Biochemist: The target is a bacterial sporadic carbohydrate cluster protein of the TIGR04323 family: MSEKFGYRGYIGSRPVRGTSYPHRVQNLVIRDYANRRKLPYKLSATEYAMSGCYMMLADVVTELPSLDGIILFSLFMLPQRPQRRREIYDRVLTEKCQLHAALEAMVLADKNDIEHFEETIEVAFTLPHAPMRSYYPKTGKIDEKDSFWKALNQTID

The starting design is a 63-residue minibinder: NKLLEALMAFIKYLAKKIDYIEKNMDKLSDEELVKRLRDTRTLYYETQKKYSKELKEYVKENQ

Predicted structure:
């Protein structure tokens, strides 16, 4: 009986939400994530650039019986169709593994986490279309001493 | 609905900060790049997770 060991990284060759991250950057993010959480990190599988291709992700999923989990560079590297994502979640949970999204700092370890993953995806896909213009700083600069941001933080909590 | 509008402004401001970091990756050291991505995107998604119900309602009302 082989024992489960370690977390397989997963990086991609296509843009993530419109941004092209060099493989080096994706691996830096995954390694930082794994080190900070003390997860035994295994070298990443790299997905092909071809649109709609998930061959390497499928290979990693078949590896789950020998792993503790998967560390995705980003949540948004998962398939666009919800049913395809659900199949991956179900396989991860069946194999008693974890699915991590390093950039989003999220983990799926039980059925309740599926809702959190799907809610984050749903919100992210709808937010770019929300008509909100008057509340952005003109330059996009963050000033943590800005009274607006201080009031927002207090209101949220 | 001041709270929800302030929340949306905060989310969009963080998204712009993320966009700046991503467009300037070649100008940051590896250590600084990872730190900024980690700190900013963590806050961005933690805020969305904490207030996901309110955010979804806002988007529906403004479609």
């Amino acid at each position: 009986m082989s024992e489960k060991f370690g977390y397989r990284g997963y990086i991609g060759s296509r843009p993530v939400r419109g941004t092209s991250y060099p493989h080096r950057v994706q691996n830096l993010v995954i390694r930082d994530y794994a080190n900070r959480r003390k997860l035994p990190y295994k070298l990443s599988a790299t997905e092909y650039a071809m649109s709609g291709c998930y061959m390497m992700l499928a290979d990693v999923v078949t590896e789950l019986p020998s792993l503790d989990g998967i560390i995705l560079f980003s949540l948004f590297m998962l398939p666009q169709r919800p049913q395809r994502r659900r199949e991956i979640y179900d396989r991860v949970l069946t194999e008693k593994c974890q699915l991590h999204a390093a950039l989003e700092a999220m983990v799926l370890a039980d059925k309740n986490d599926i809702e959190h993953f799907e809610e984050t995806i749903e919100v992210a896909f709808t937010l770019p279309h929300a008509p909100m213009r008057s509340y952005y700083p003109k330059t996009g600069k963050i000033d943590e001493k800005d009274s607006f941001w201080k009031a927002l933080n207090q209101t949220i909590d | 609905n001041k709270l929800l509008e302030a929340l949306m402004a905060f989310i969009k401001y963080l998204a712009k900060k993320i966009d700046y970091i991503e467009k300037n990756m070649d100008k940051l050291s590896d250590e600084e790049l990872v730190k900024r991505l980690r700190d900013t995107r963590t806050l961005y998604y933690e805020t969305q997770k904490k207030y996901s119900k309110e955010l979804k309602e806002y988007v529906k009302e403004n479609q």

How does it sit on the target?

Structural biologist: Every structure and outcome here is a computed prediction, not an experimental measurement. The binder lays two helices against a largely helical surface. Its first helix reaches target L127, M132 and L152 near one end and the loop around target Y21 at the other. Its second runs from target R24, V25 and L28, past L103, to the helix bearing E119 and V123. This design is our initial reference.

Biochemist: What does K49Y do in the binder's second helix?

Structural biologist: It scores far above the start and becomes the reference. The lysine rests against target H116. Tyrosine keeps that contact, lies against target E119 and hydrogen-bonds to E115. Binder S52 also packs more closely with target E119, and binder V59 reaches target A130. A broad ring with a polar tip seems well suited to this partly acidic surface.

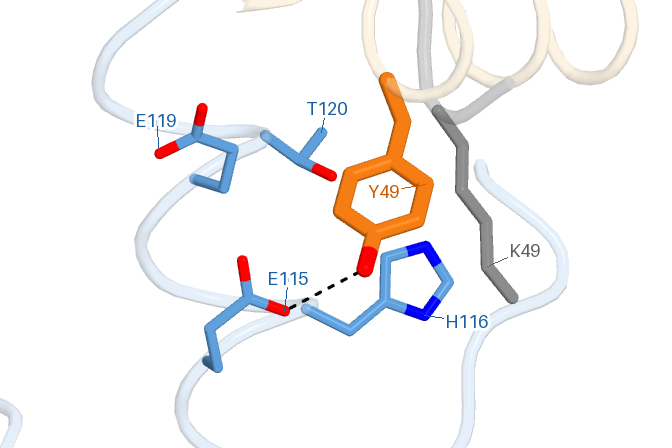
K49Y is shown with the old side chain in gray, the new one in orange, and target E115, H116, E119 and T120 in blue. The close-ups each come from a single predicted structure, whose polar contacts are dashed; the text goes by what most predictions agree on, which may be fewer bonds.

Biochemist: With Y49 carried forward, how does Y58T fare, farther along that helix?

Structural biologist: It underperforms the reference in silico. Both side chains only graze target P131, but the binder shifts: its S52 meets target V123, and its Y49 loses the hydrogen bond to target E115. The cost may therefore be indirect.

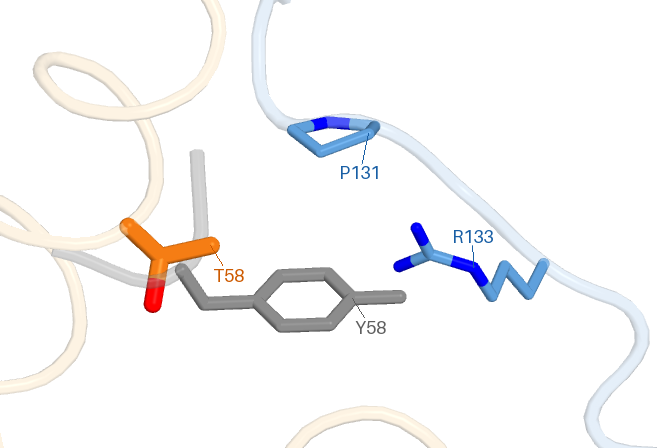
Y58T is shown beside target P131 and R133.

Biochemist: And E5W, early in the first helix?

Structural biologist: Predicted binding is essentially unchanged, so the mutation is not kept. Glutamate hardly reaches target Y135, whereas tryptophan hydrogen-bonds to its backbone and covers target Y135, Y136 and P137. However, binder A9 gives up target Y135 as binder Y58 picks it up, and binder F10 trades target F148 for L152. The gains and losses may cancel.

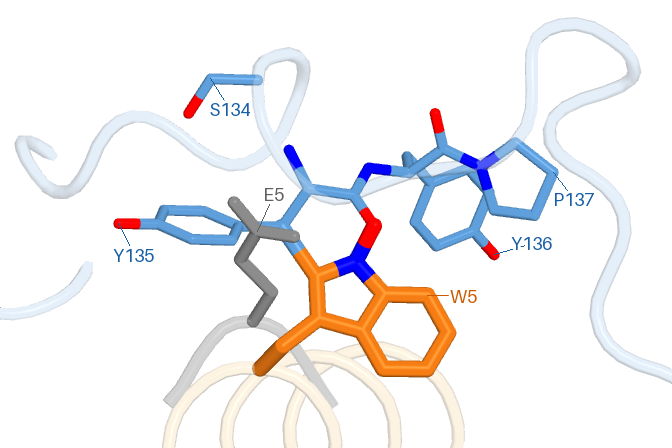
E5W appears with target S134, Y135, Y136 and P137.

Biochemist: What about a different ring at position 49, with Y49H?

Structural biologist: That variant scores below the reference. Histidine still touches target H116 but loses the E115 hydrogen bond and the E119 contact, and binder I11 and L55 come away from target L127. Like the original lysine, it engages only target H116, which suggests that tyrosine's advantage lies in spanning the neighboring glutamates too.

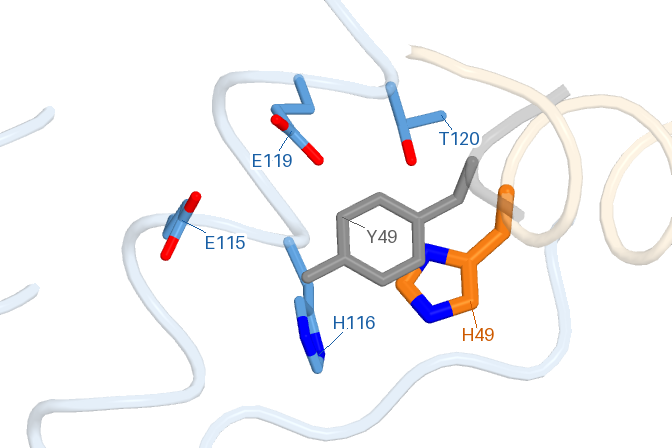
Y49H is drawn with target E115, H116, E119 and T120.

Biochemist: How does F10L do in the first helix?

Structural biologist: It is much less likely to bind, by the model. In the reference, phenylalanine sits against target F148, while leucine finds no stable partner. The binder moves, breaking the hydrogen bonds from its Y49 and S52 to target E115 and E119. Hydrophobicity alone seems insufficient here without the ring's reach and shape.

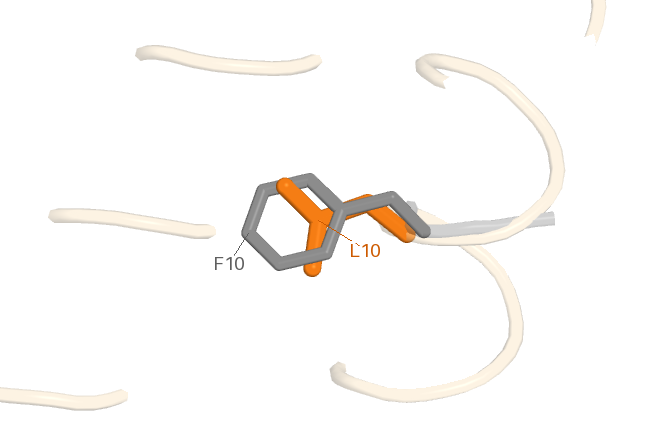
F10L is shown with the old binder overlaid on the new pose and no target residue close enough to draw.

Biochemist: What happens with E22L, toward the end of that helix?

Structural biologist: It is expected to reduce affinity sharply. Glutamate hydrogen-bonds to target T19 and Y21. Leucine still leans on Y21, but its side chain can form neither bond. Binder M25 and L33 also lose target Y21 and V25 respectively, although binder I18 gains Y21. The polar bonds probably hold this end against the loop.

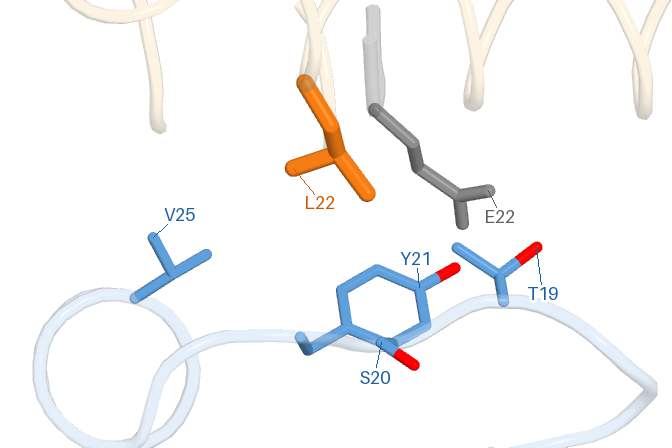
E22L is pictured with target T19, S20, Y21 and V25.

Biochemist: And L33Y, early in the second helix?

Structural biologist: This scores far below the reference. Either residue contacts target V25, but with tyrosine the pose changes and binder M25 leaves target Y21 and V25. New contacts, including binder L37 with target L103, do not compensate. The larger, more polar side chain may fit only by displacing its neighbors.

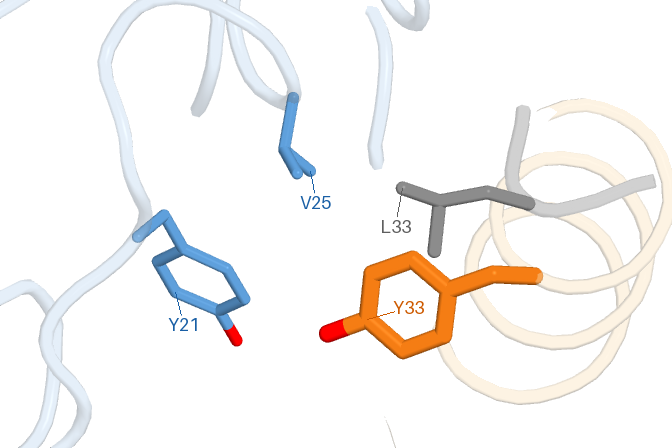
L33Y is shown next to target Y21 and V25.

Biochemist: What is the effect of K56N, later in that helix?

Structural biologist: The variant is less likely to bind, by the model. Lysine forms salt bridges with target E119 and E122 and lies along V123. The shorter, neutral asparagine merely brushes target V123 and T126, and binder Y49 loses its bond to target E115. This acidic patch appears to favor a long, positive side chain.

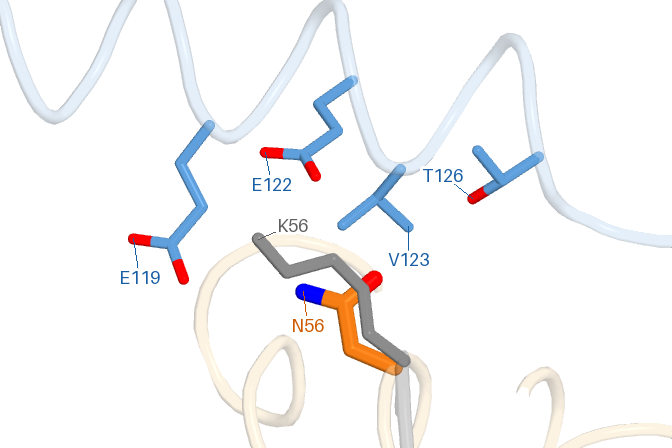
K56N appears with target E119, E122, V123 and T126.

Biochemist: How about Y13Q, in the middle of the first helix?

Structural biologist: It scores level with the reference and is not adopted. Tyrosine skims target I142, and glutamine skims target F148. The binder shifts and its A9 leaves target Y135, but there seems to be little direct interaction to lose at position 13.

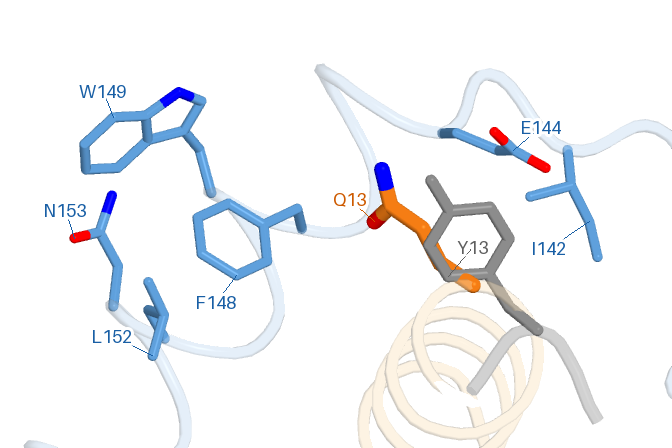
Y13Q is drawn with target I142, E144, F148, W149, L152 and N153.

Biochemist: Y20E adds a negative charge to the same helix. What follows?

Structural biologist: No real change in affinity is expected, so the reference stands. Neither residue has a lasting contact with the target, which probably explains the tolerance for such different chemistry.

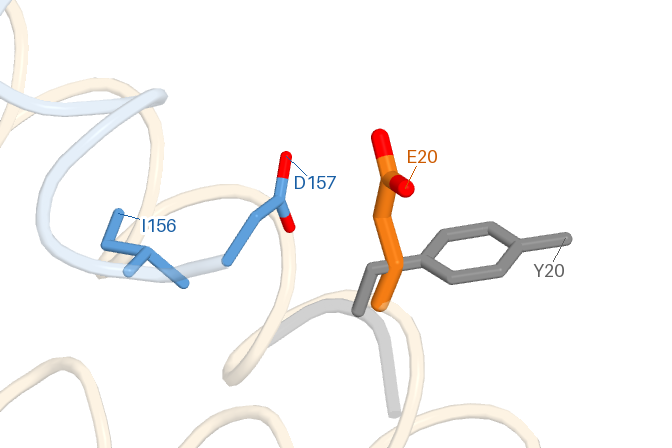
Y20E is shown with target I156 and D157.

Biochemist: What does D30I do near the start of the second helix?

Structural biologist: It underperforms badly in silico. Aspartate makes a salt bridge with target R24 and touches L28; isoleucine retains only the L28 contact. Binder M25 also loses target V25, while binder T42 gains a backbone hydrogen bond to target L103. Neither that bond nor the hydrophobic side chain appears to replace the charge pair.

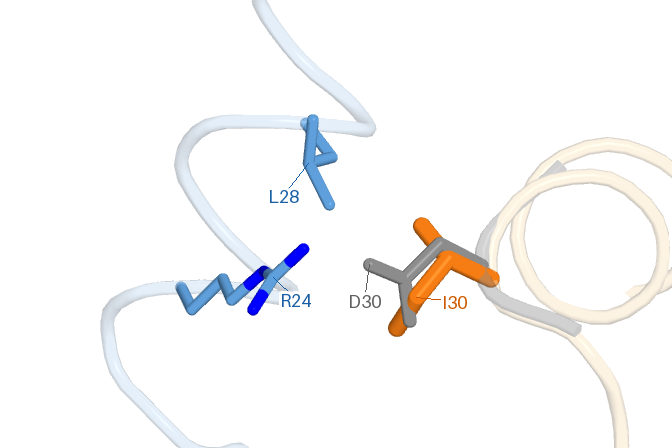
D30I is shown near target R24 and L28, with the old binder superimposed on the new pose.

Biochemist: And a small residue at position 33, with L33S?

Structural biologist: It scores far below the reference. Leucine nestles against target V25, but the serine variant cannot be placed reliably, so its contacts are unknown. Taken with L33Y, this suggests a need for a medium-sized hydrophobic side chain.

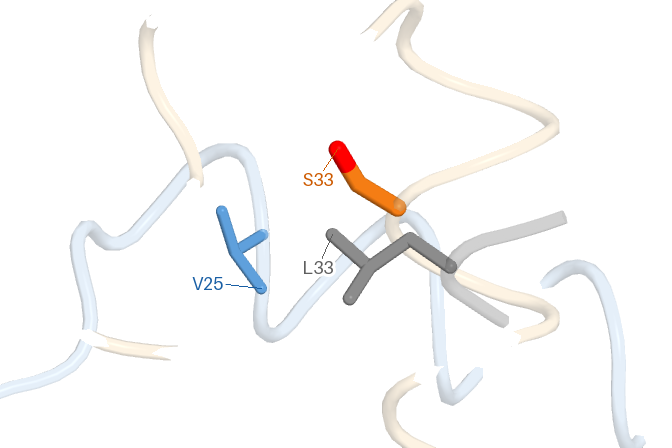
L33S is pictured with target V25.

Biochemist: What about R36K, in the binder's second helix?

Structural biologist: The variant is about as likely to bind as the reference, by the model, and arginine stays. The charge is conserved, and neither side chain consistently reaches the target. Binder A9 loses target Y135 at no evident cost.

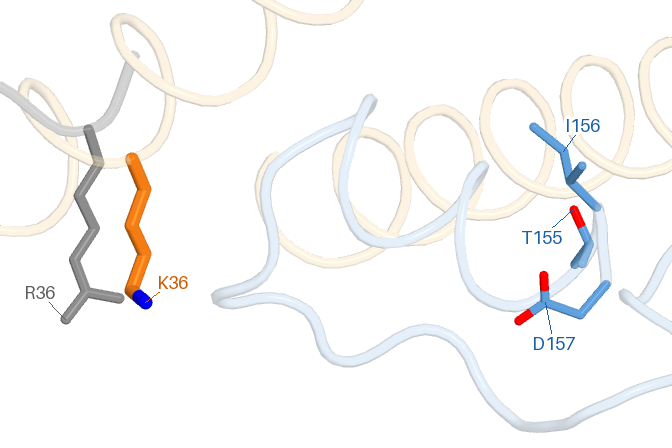
Binder mutation R36K appears with target T155, I156 and D157.

Biochemist: How does L55F compare, farther down that helix?

Structural biologist: It performs about equally in silico and is not carried forward. Phenylalanine takes over leucine's contact with target L127. The pose adjusts, separating binder I11 from target L127 and binder V59 from target A130, so the ring seems to be accommodated without net benefit.

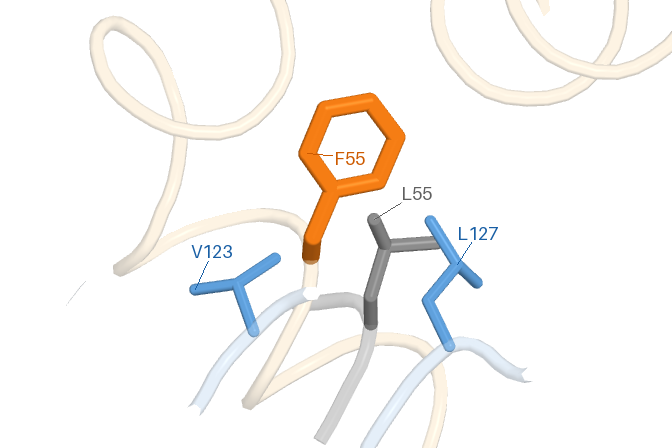
L55F is drawn beside target V123 and L127.

Biochemist: And A6V, near the binder's amino terminus?

Structural biologist: Expected affinity stays about the same, so alanine remains. It scarcely meets target Y135, whereas valine contacts target F148 and L152, and binder F10 gains L152 too. The contacts don't explain why this extra packing brings no advantage.

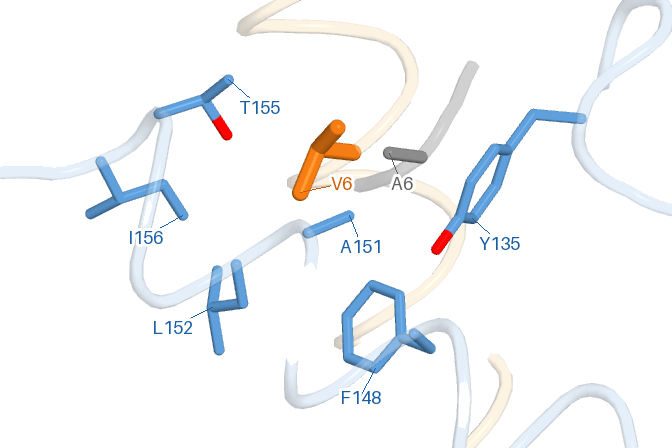
A6V is shown among target Y135, F148, A151, L152, T155 and I156.

Biochemist: What comes of I11E in the first helix?

Structural biologist: A large drop in affinity is predicted. Isoleucine makes hydrophobic contact with target L127, which glutamate only grazes. The binder repositions, its L55 also leaves L127, and its Y49 loses the bond to target E115. A carboxylate is probably a poor match for this nonpolar spot, since it is costly to strip of water.

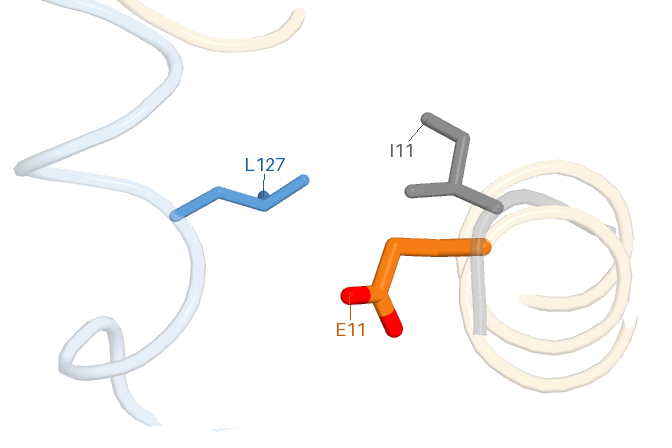
I11E is shown by target L127, with the old binder laid over the new pose.

Biochemist: What does L55Y give?

Structural biologist: It scores below the reference. Unlike leucine, tyrosine holds no steady contact with target L127 or its neighbors. The pose shifts, and binder Y49 and S52 lose their hydrogen bonds to the target, though binder K53 gains a salt bridge with target E119. Since phenylalanine is tolerated, the hydroxyl is the likelier problem than the ring.

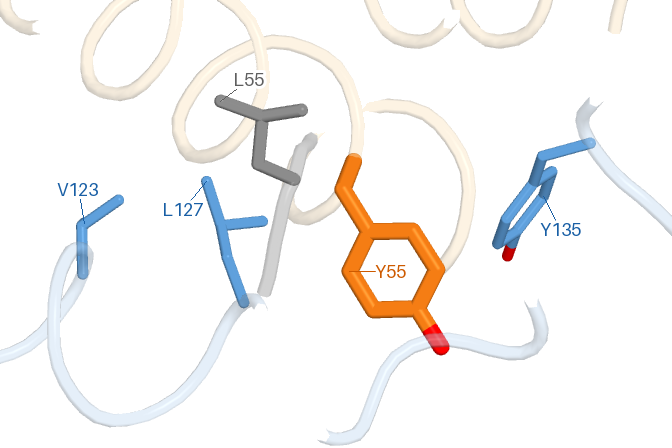
L55Y appears with target V123, L127 and Y135.

Biochemist: How does R41V fare, midway along the second helix?

Structural biologist: It is expected to enhance affinity greatly and becomes the reference. Arginine hydrogen-bonds to target Y21 and rests on L103. Valine gives up the bond but keeps the L103 contact. Meanwhile binder Y45 gains a hydrogen bond to target R17, and binder K12 reaches target Y135. A compact hydrophobic residue may sit more comfortably here than a long, charged one, letting nearby groups settle.

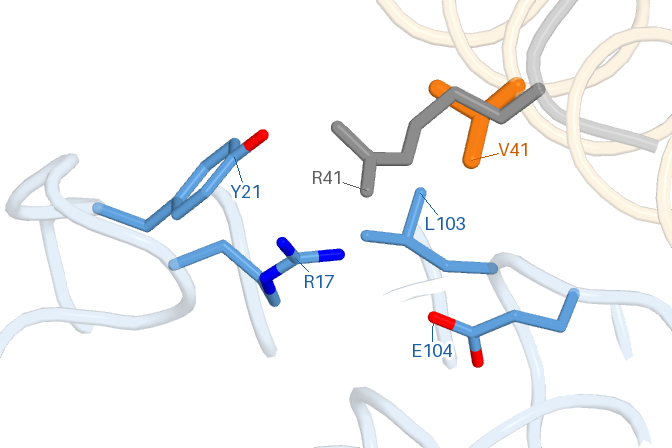
R41V is drawn with target R17, Y21, L103 and E104.

Biochemist: Which design is best overall?

Structural biologist: The one carrying K49Y and R41V, which scores far above the start and has a confidently predicted interface. Its sequence is: NKLLEALMAFIKYLAKKIDYIEKNMDKLSDEELVKRLRDTVTLYYETQYKYSKELKEYVKENQ

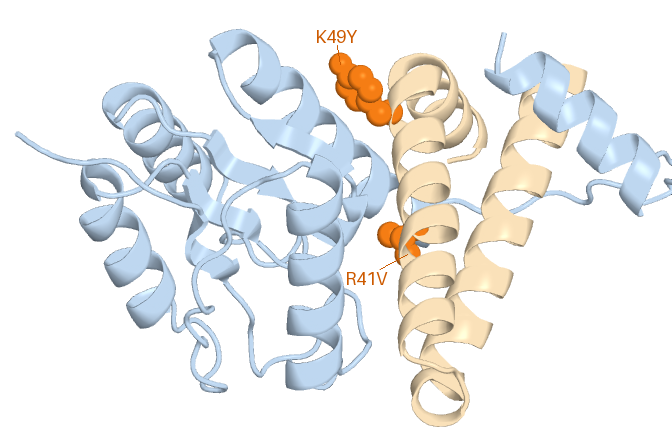
The final complex has the target in pale blue and the binder in pale orange, with the side chains changed by R41V and K49Y as orange spheres.

Biochemist: So what does this target want from a binder?

Structural biologist: The predictions favor tyrosine at binder position 49, spanning target E115, H116 and E119, and a compact valine at 41 against target L103. They also favor well-fitted hydrophobic residues: phenylalanine at 10 for target F148 or L152, leucine at 33 for target V25, and isoleucine at 11 with leucine or phenylalanine at 55 for target L127. The preferred polar anchors are binder E22 for target T19 and Y21, binder D30 for target R24, and binder K56 for target E119 and E122.

They disfavor removing those anchors, placing an acid at binder position 11, putting tyrosine or serine at 33, or using tyrosine at 55. The smaller replacements tried at 10, 49 and 58 also score lower, even though 58 hardly touches the target. The mutations at 13, 20 and 36 are tolerated, while those at 5 and 6 show that added contact alone need not improve predicted binding.